# Fitting a nanobody to a site of mixed charges and exposed rings

The chemical problem at this site was that hydrophobic side chains shared a surface with charges of both signs. A binder had to cover phenylalanine and isoleucine while accommodating aspartate, arginine and histidine, mostly on loops. The target was the F5/8 type C domain-containing protein from Vitrella brassicaformis, and the binder was a 114-residue nanobody. All structures and binding effects here were computed rather than measured, and could be mistaken.

Target sequence: MAGLKVMMVSSMDDRHLPQMMTDGNERTFWISTGMYPQEILLELPQGQGGAKPPRGIQISSTGIRVLQVEASTGPAPINFERLQDVELPNRSGGLQTETIALAGGSWRYLRLRVARGWSDFCSVHKLLLML

Starting nanobody: DVQLQESGGGLVQAGGSLRLSCAASGSVDDIILRGWWRQAPGKEREFVARILDSGRIRLADSVKGRFTISIDSAENTLALQMNRLKPEDTAVYYCFAYTRRDYWGQGTQVTVSS

Folding the sequences together gives this model.
Amino acid sequence: MAGLKVMMVSSMDDRHLPQMMTDGNERTFWISTGMYPQEILLELPQGQGGAKPPRGIQISSTGIRVLQVEASTGPAPINFERLQDVELPNRSGGLQTETIALAGGSWRYLRLRVARGWSDFCSVHKLLLML
Amino acid sequence: DVQLQESGGGLVQAGGSLRLSCAASGSVDDIILRGWWRQAPGKEREFVARILDSGRIRLADSVKGRFTISIDSAENTLALQMNRLKPEDTAVYYCFAYTRRDYWGQGTQVTVSS
Repeated sequence: MAGLKVMMVSSMDDRHLPQMMTDGNERTFWISTGMYPQEILLELPQGQGGAKPPRGIQISSTGIRVLQVEASTGPAPINFERLQDVELPNRSGGLQTETIALAGGSWRYLRLRVARGWSDFCSVHKLLLML
Repeated sequence: DVQLQESGGGLVQAGGSLRLSCAASGSVDDIILRGWWRQAPGKEREFVARILDSGRIRLADSVKGRFTISIDSAENTLALQMNRLKPEDTAVYYCFAYTRRDYWGQGTQVTVSS
């Protein structure tokens, strides 16, 4: 099924790869290995004809404190607009779940920027399109 | 669940060395990373060092070149070798493990006298 594609991450570990964010399995995850900020660049599926644009994305993560959500209409991943800043609760390493609205734009790229964390690392277990 | 027990803290002269140990028990195969944090009086808990299950290590800038982190997988023991200790290293040192939840030890006091 077409969905979010992970285009780039700012850091990673070879046992916890970026594609694990989009495999539909919350037991697998990407984990950050560098300093904040951490960035995840995503490409949204480009619908063919009358397909409805995604309403949002759901993120399941750990350790994120401040998430800055940016988006671009393309065709290249440039000229990002800030959509939303989200502060996520400290769950002491437990899962955080958030829904990020994408209404109002024909976005091609999404950049998730973890500006601050509750720990020296964060992880993302699932990114799911909400249609 | 994971249980963590620290040992090896104490009083040491500036320039000296200490080795901290942390034994892990319980669901140890689920541990994704382990590390050390410290808290000095009146300060927030701060990161010291961590090691991932892949072997990837990160040290805080303030301890690079002086501290070494290692793990003995056969004994499930995390170690922190602390060399060239300074009075500003004085703190309670906490062992930390992450399995998709945070686990903390009770802490061990390290005091570095000038």

Numbering runs sequentially along each chain, with no antibody scheme. Every mutation was in the nanobody, and each mutant was built on and compared with the current lead, initially the starting design.

## 1. Leu33Ile + Tyr98Thr

For Leu33Ile + Tyr98Thr, the predicted outcome was a large loss of affinity. Leu33 in CDR1 and Tyr98 in CDR3 had both rested against target Phe121, and the tyrosine had also hydrogen-bonded to target Thr62 and the Gly93 backbone. The mutant could not be placed reliably. Threonine was plausibly too short to replace the ring, although either mutation could have contributed.

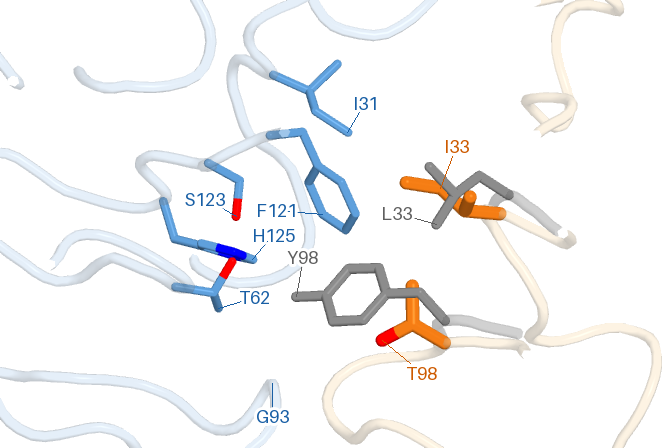
Leu33Ile + Tyr98Thr, with old side chains in gray, new ones in orange, and target residues including Thr62, Gly93 and Phe121 in blue. These views use one predicted model apiece and draw its polar contacts as dashes; the description keeps to bonds found in a majority of the models.

## 2. Leu52Met + Asp53Glu

Set against the current lead, Leu52Met + Asp53Glu was indistinguishable in predicted binding. In CDR2, Met52 kept leucine's contact with target Ile31 and also reached target Asp13. Glu53 only grazed target Arg15, to which the Asp53 backbone had hydrogen-bonded, and nanobody Arg56 lost its salt bridge to target Asp13. The added packing may have offset these losses, and the pair was not kept.

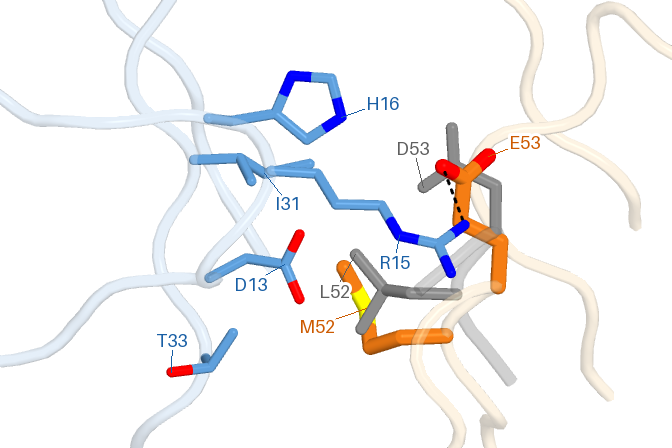
Leu52Met + Asp53Glu beside target Asp13, Arg15 and Ile31.

## 3. Asp53Ser + Ser54Asn

Asp53Ser + Ser54Asn was predicted to impair binding severely. Asp53 had sat near the like charge of target Asp13, so a neutral replacement might have eased repulsion. However, its neighbour Ser54 had hydrogen-bonded to that same aspartate and leaned on target Arg15. No dependable binding mode emerged to show which mutation did the damage.

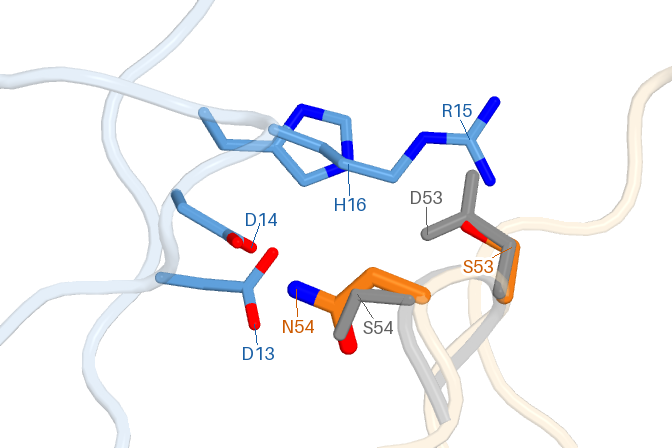
Asp53Ser + Ser54Asn overlaid on the current lead's pose, near target Asp13, Arg15 and His16.

## 4. Asp53Ser + Arg56Ala

So, Asp53Ser + Arg56Ala versus the current lead: the mutant was modelled to bind far more weakly. Arg56 in CDR2 had formed a salt bridge with target Asp13 and lain against target Thr33. Alanine offers neither that charge nor that reach, but with Asp53 also replaced and the mutant's placement uncertain, the loss could not be pinned on the arginine.

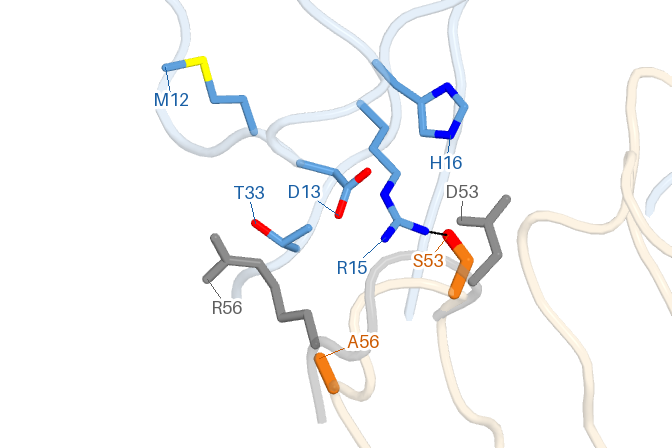
Asp53Ser + Arg56Ala with target Asp13, Arg15 and Thr33.

## 5. Arg100His + Asp102Gly

When Arg100His + Asp102Gly was assessed, its computed binding was much weaker than the current lead's. In CDR3, Arg100 had hydrogen-bonded to the backbone of target Glu26 and lain against target Arg27 despite their shared charge. Asp102 had bonded backbone to backbone with target Ser92. Glycine can make that bond too, so extra loop flexibility or histidine's shorter reach were possible causes, though there was no trustworthy structure to check.

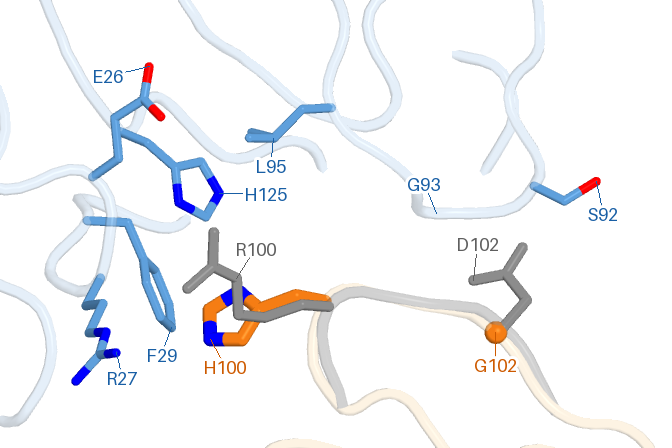
Arg100His + Asp102Gly overlaid on the current lead's pose, near target Glu26, Arg27 and Ser92.

## 6. Arg58Ile + Arg101Ser

For Arg58Ile + Arg101Ser, the prediction was a steep drop in affinity, with no well-defined complex. Arg58 in CDR2 had formed a salt bridge with target Asp120, whereas Arg101 in CDR3 had merely brushed target Ser92 and Gly93. Losing the charge pair seemed the likelier cause, since isoleucine gives a carboxylate no polar partner.

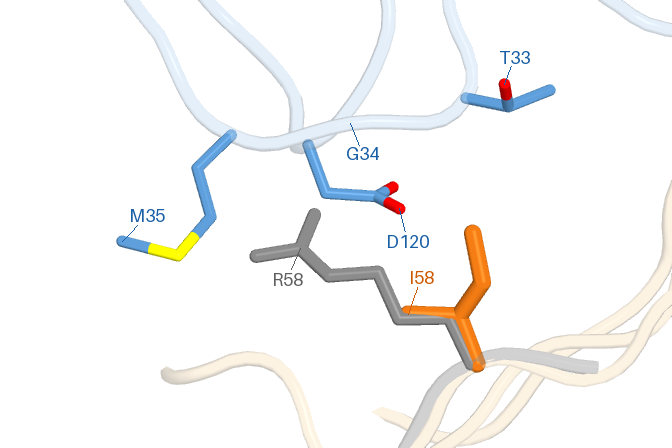
Arg58Ile overlaid on the current lead's pose, near target Met35 and Asp120.

## 7. Asp53Thr + Arg100Lys

Compared with the current lead, Asp53Thr + Arg100Lys was far inferior in predicted binding. Lysine preserved the charge at position 100 but lacked the flat guanidinium group, which may have suited packing against target Arg27. Threonine put a branched, neutral residue where Asp53 had bonded to target Arg15. The mutant's contacts were too uncertain to distinguish these explanations.

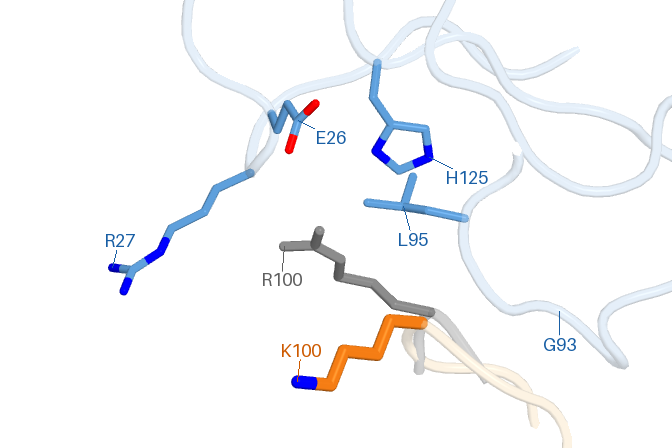
Arg100Lys overlaid on the current lead's pose, near target Glu26 and Arg27.

## 8. Asp53Tyr + Ser54Leu

Asp53Tyr + Ser54Leu was expected to weaken binding greatly. Small polar residues facing target Asp13 and Arg15 became bulky ones, and leucine had no hydroxyl to replace that of Ser54. No convincing pose resulted, perhaps because this charged patch was a poor home for large, greasy side chains.

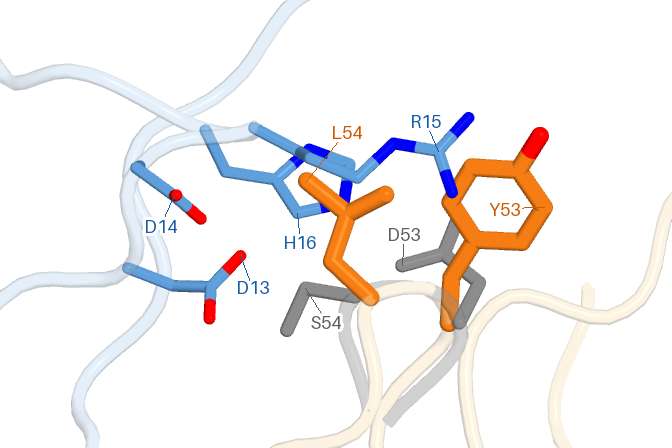
Asp53Tyr + Ser54Leu overlaid on the current lead's pose, near target Asp13, Arg15 and His16.

## 9. Leu33Ile + Arg56Lys

Leu33Ile + Arg56Lys versus the current lead came out about even in predicted binding. Ile33 kept the contact with target Phe121 and added target Ile31. Lys56 preserved arginine's salt bridge to target Asp13 and its packing against Thr33, and gained a hydrogen bond to the target's Met12 backbone.

The extra contacts brought no clear benefit, and the pair was not kept. Still, the tolerance of Ile33 here suggested that Tyr98Thr had been the main problem in mutant 1.

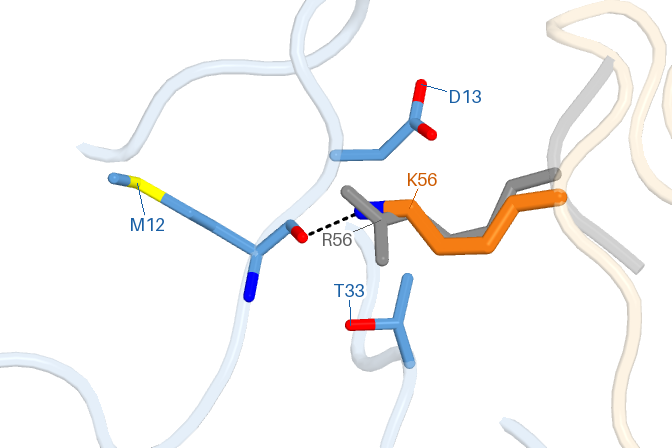
Arg56Lys beside target Met12, Asp13 and Thr33.

## 10. Leu52Ile + Arg56Asn

On assessment, Leu52Ile + Arg56Asn had stronger predicted binding than the current lead. Ile52 packed against target Asp13, where leucine had touched target Ile31. Asn56 gave up the salt bridge and only skimmed target Asp13 and Thr33. Nearby, nanobody Asp53 exchanged its backbone hydrogen bond to target Arg15 for a salt bridge with that residue and a hydrogen bond to target His16.

CDR2 may have settled into a better fit, although the contacts did not fully explain the gain and neither mutation was tested alone. The salt bridge from position 56 was evidently dispensable in this setting. Both mutations were carried forward in the new lead.

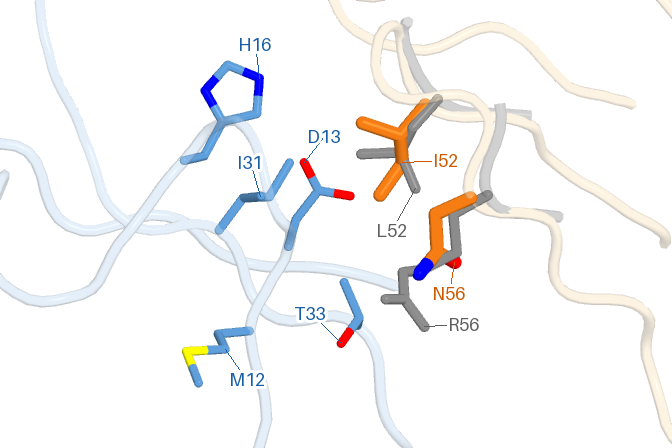
Leu52Ile + Arg56Asn with target Asp13, His16, Ile31 and Thr33.

## 11. Ile52Phe + Tyr98Phe

For Ile52Phe + Tyr98Phe, the computed result was a major loss of affinity. A rigid ring replaced the isoleucine beside target Asp13, and position 98 lost its hydroxyl, the likely hydrogen-bonding partner of target Thr62. Crowding in CDR2 and lost polar contact in CDR3 were both plausible, but the mutant's orientation remained unresolved.

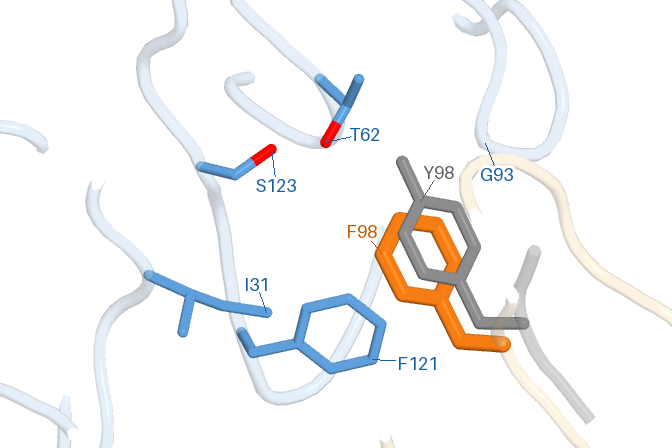
Tyr98Phe among target Thr62, Gly93 and Phe121.

## 12. Asp53Leu + Arg58Ala

Set beside the current lead, Asp53Leu + Arg58Ala was greatly inferior in modelled binding and had no reliable pose. Asp53 had been interacting with target Arg15 and His16, and Arg58 with target Asp120. Nonpolar replacements could sustain neither salt bridge, which probably explained the decline.

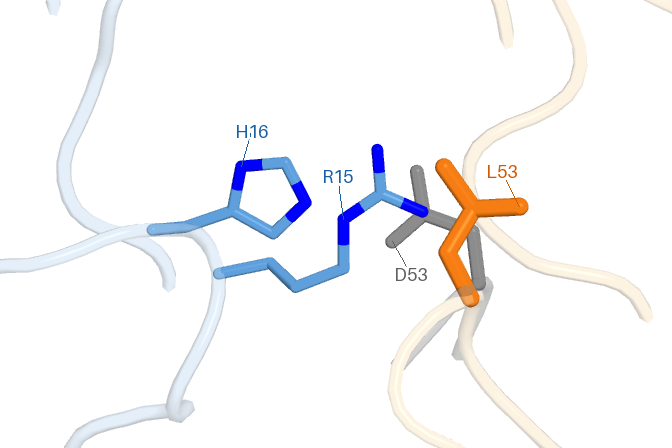
Asp53Leu overlaid on the current lead's pose, near target Arg15 and His16.

## 13. Asp53Asn + Tyr98Phe

Asp53Asn + Tyr98Phe was predicted to impair binding. Asn53 made a backbone hydrogen bond to target Arg15 but lost aspartate's salt bridge and its bond to target His16. Phe98 packed against target Thr62, Gly93 and Phe121 without tyrosine's hydrogen bonds.

Both mutations roughly preserved shape, so the loss pointed to polar chemistry at one or both positions. The larger drop in mutant 11, which shared Tyr98Phe, also cast suspicion on Phe52.

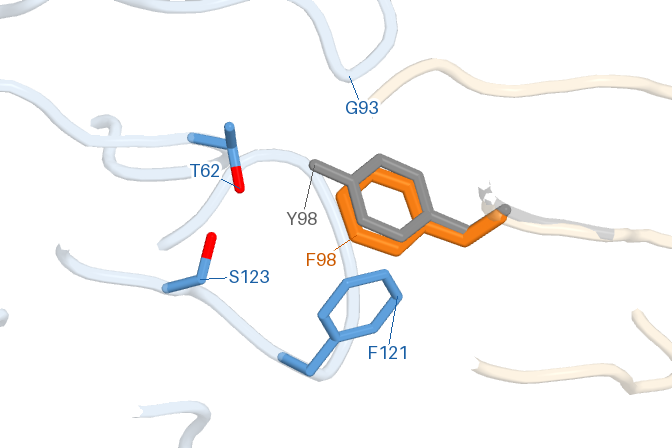
Tyr98Phe with target Thr62, Gly93, Phe121 and Ser123.

## 14. Asp53Glu + Ser54Gly

As for Asp53Glu + Ser54Gly versus the current lead, the mutant was predicted to bind much more weakly. Glutamate kept the charge that had paired with target Arg15, but on a longer arm, while glycine removed the serine side chain facing target Asp13. The new geometry was uncertain. Glu53 had been tolerated in mutant 2, which hinted that Ser54Gly was costly, although that comparison involved an earlier lead.

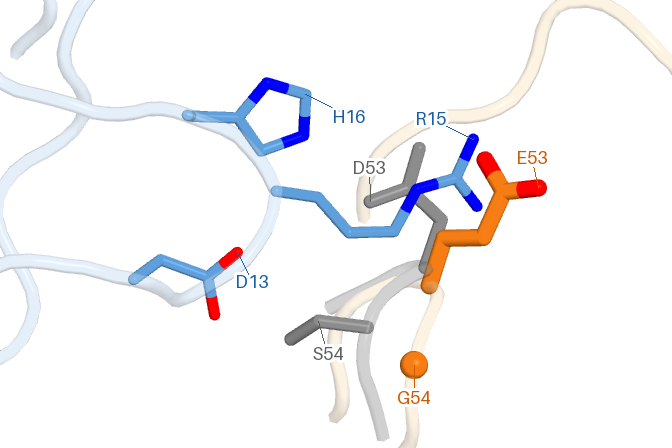
Asp53Glu + Ser54Gly overlaid on the current lead's pose, near target Asp13, Arg15 and His16.

## 15. Arg34Trp + Tyr98Trp

When Arg34Trp + Tyr98Trp was evaluated, its predicted binding was far stronger than the current lead's. Trp98 retained tyrosine's packing against target Gly93 and Phe121 and a hydrogen bond to the Gly93 backbone. It traded the hydrogen bond to target Thr62 for packing and also reached target Phe29. Elsewhere, nanobody Asp53 regained its backbone bond to target Arg15, though their salt bridge was no longer seen.

An indole offers a broader face while still donating a hydrogen bond, which probably suited this patch. Position 34 in CDR1 had no persistent target contact before or after, but Trp34 could have helped shape the loops, so the credit belonged to the pair. Both were carried forward in the new lead.

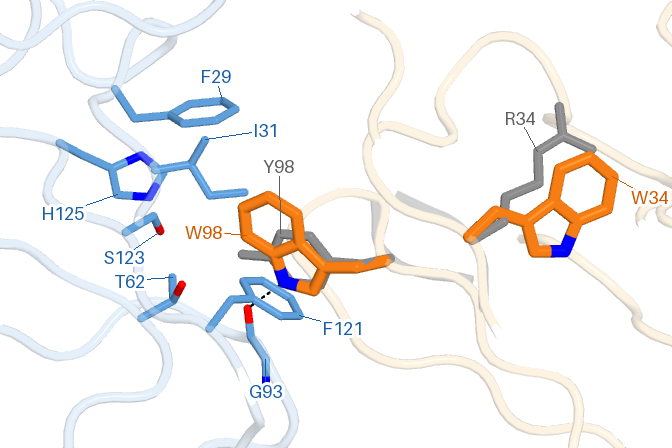
Arg34Trp + Tyr98Trp with target Phe29, Thr62, Gly93 and Phe121.

## 16. Leu33Phe + Phe96Val

For Leu33Phe + Phe96Val, the predicted outcome was a sharp fall in affinity. Leu33 in CDR1 and Phe96 in CDR3 had both pressed against target Phe121. Enlarging one and shrinking the other produced no credible complex, suggesting that shape mattered here as well as hydrophobicity.

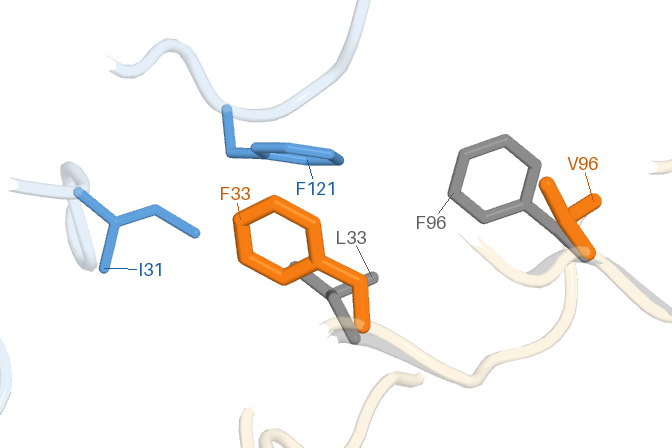
Leu33Phe + Phe96Val overlaid on the current lead's pose, near target Ile31 and Phe121.

## 17. Asp53Leu + Asp102Arg

Against the current lead, Asp53Leu + Asp102Arg was far inferior in computed binding. Leucine's side chain could not replace Asp53's hydrogen bond to target His16. Arginine added bulk and reversed the charge where Asp102 had bonded to the backbones of target Ser92 and Gly93. Either could have disrupted the fit, and the mutant could not be positioned well enough to tell.

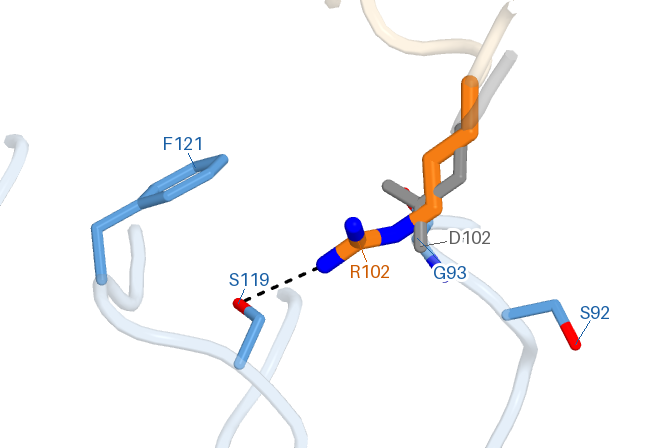
Asp102Arg near target Ser92, Gly93 and Phe121.

## The best design and what the predictions favored

The best design was mutant 15, carrying Arg34Trp + Leu52Ile + Arg56Asn + Tyr98Trp. It was predicted to bind far better than the starting nanobody, with a confidently modelled interface.

Final sequence: DVQLQESGGGLVQAGGSLRLSCAASGSVDDIILWGWWRQAPGKEREFVARIIDSGNIRLADSVKGRFTISIDSAENTLALQMNRLKPEDTAVYYCFAWTRRDYWGQGTQVTVSS

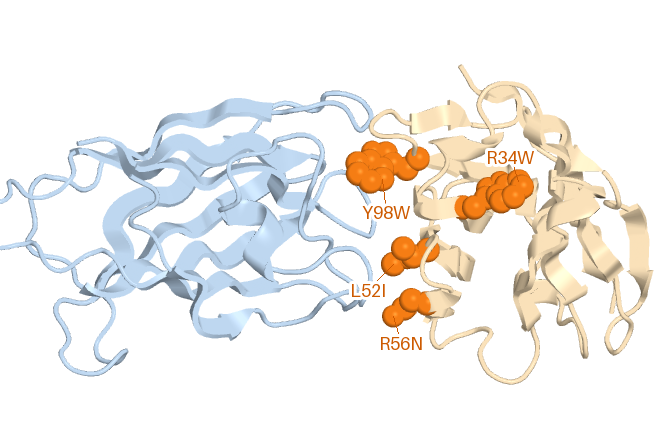
The whole final complex, with the target in pale blue, the nanobody in pale orange and the side chains that differ from the start as orange spheres.

On the hydrophobic patch, the predictions favored a broad, hydrogen-bonding aromatic at nanobody position 98, with tryptophan doing best in the company of Trp34. Around it, Phe96 and a medium aliphatic residue at 33 covered target Phe121, while nanobody Ile32 met target His16 and Phe29.

On the charged loops, they favored small polar residues: Asp53 facing target Arg15 and His16, and Ser54 bonding to target Asp13. Nanobody Ile52 with Asn56 was preferred to the original pair, even without a salt bridge from 56. Target Asp120 was met by the positive charge of nanobody Arg58 and by packing from framework Trp37 and Phe47. In CDR3, Arg100 and Asp102 held the target backbone at Arg27, Ser92 and Gly93.

Because mutations came in pairs, the warnings about single positions remained inferences. The predictions argued against shrinking the aromatics at 96 and 98, putting rings at 33 or 52, and replacing Ser54, Arg58, Arg100 or Asp102. They also argued against neutralizing Asp53: despite its closeness to the like charge of target Asp13, every mutant that removed its charge was predicted to bind worse.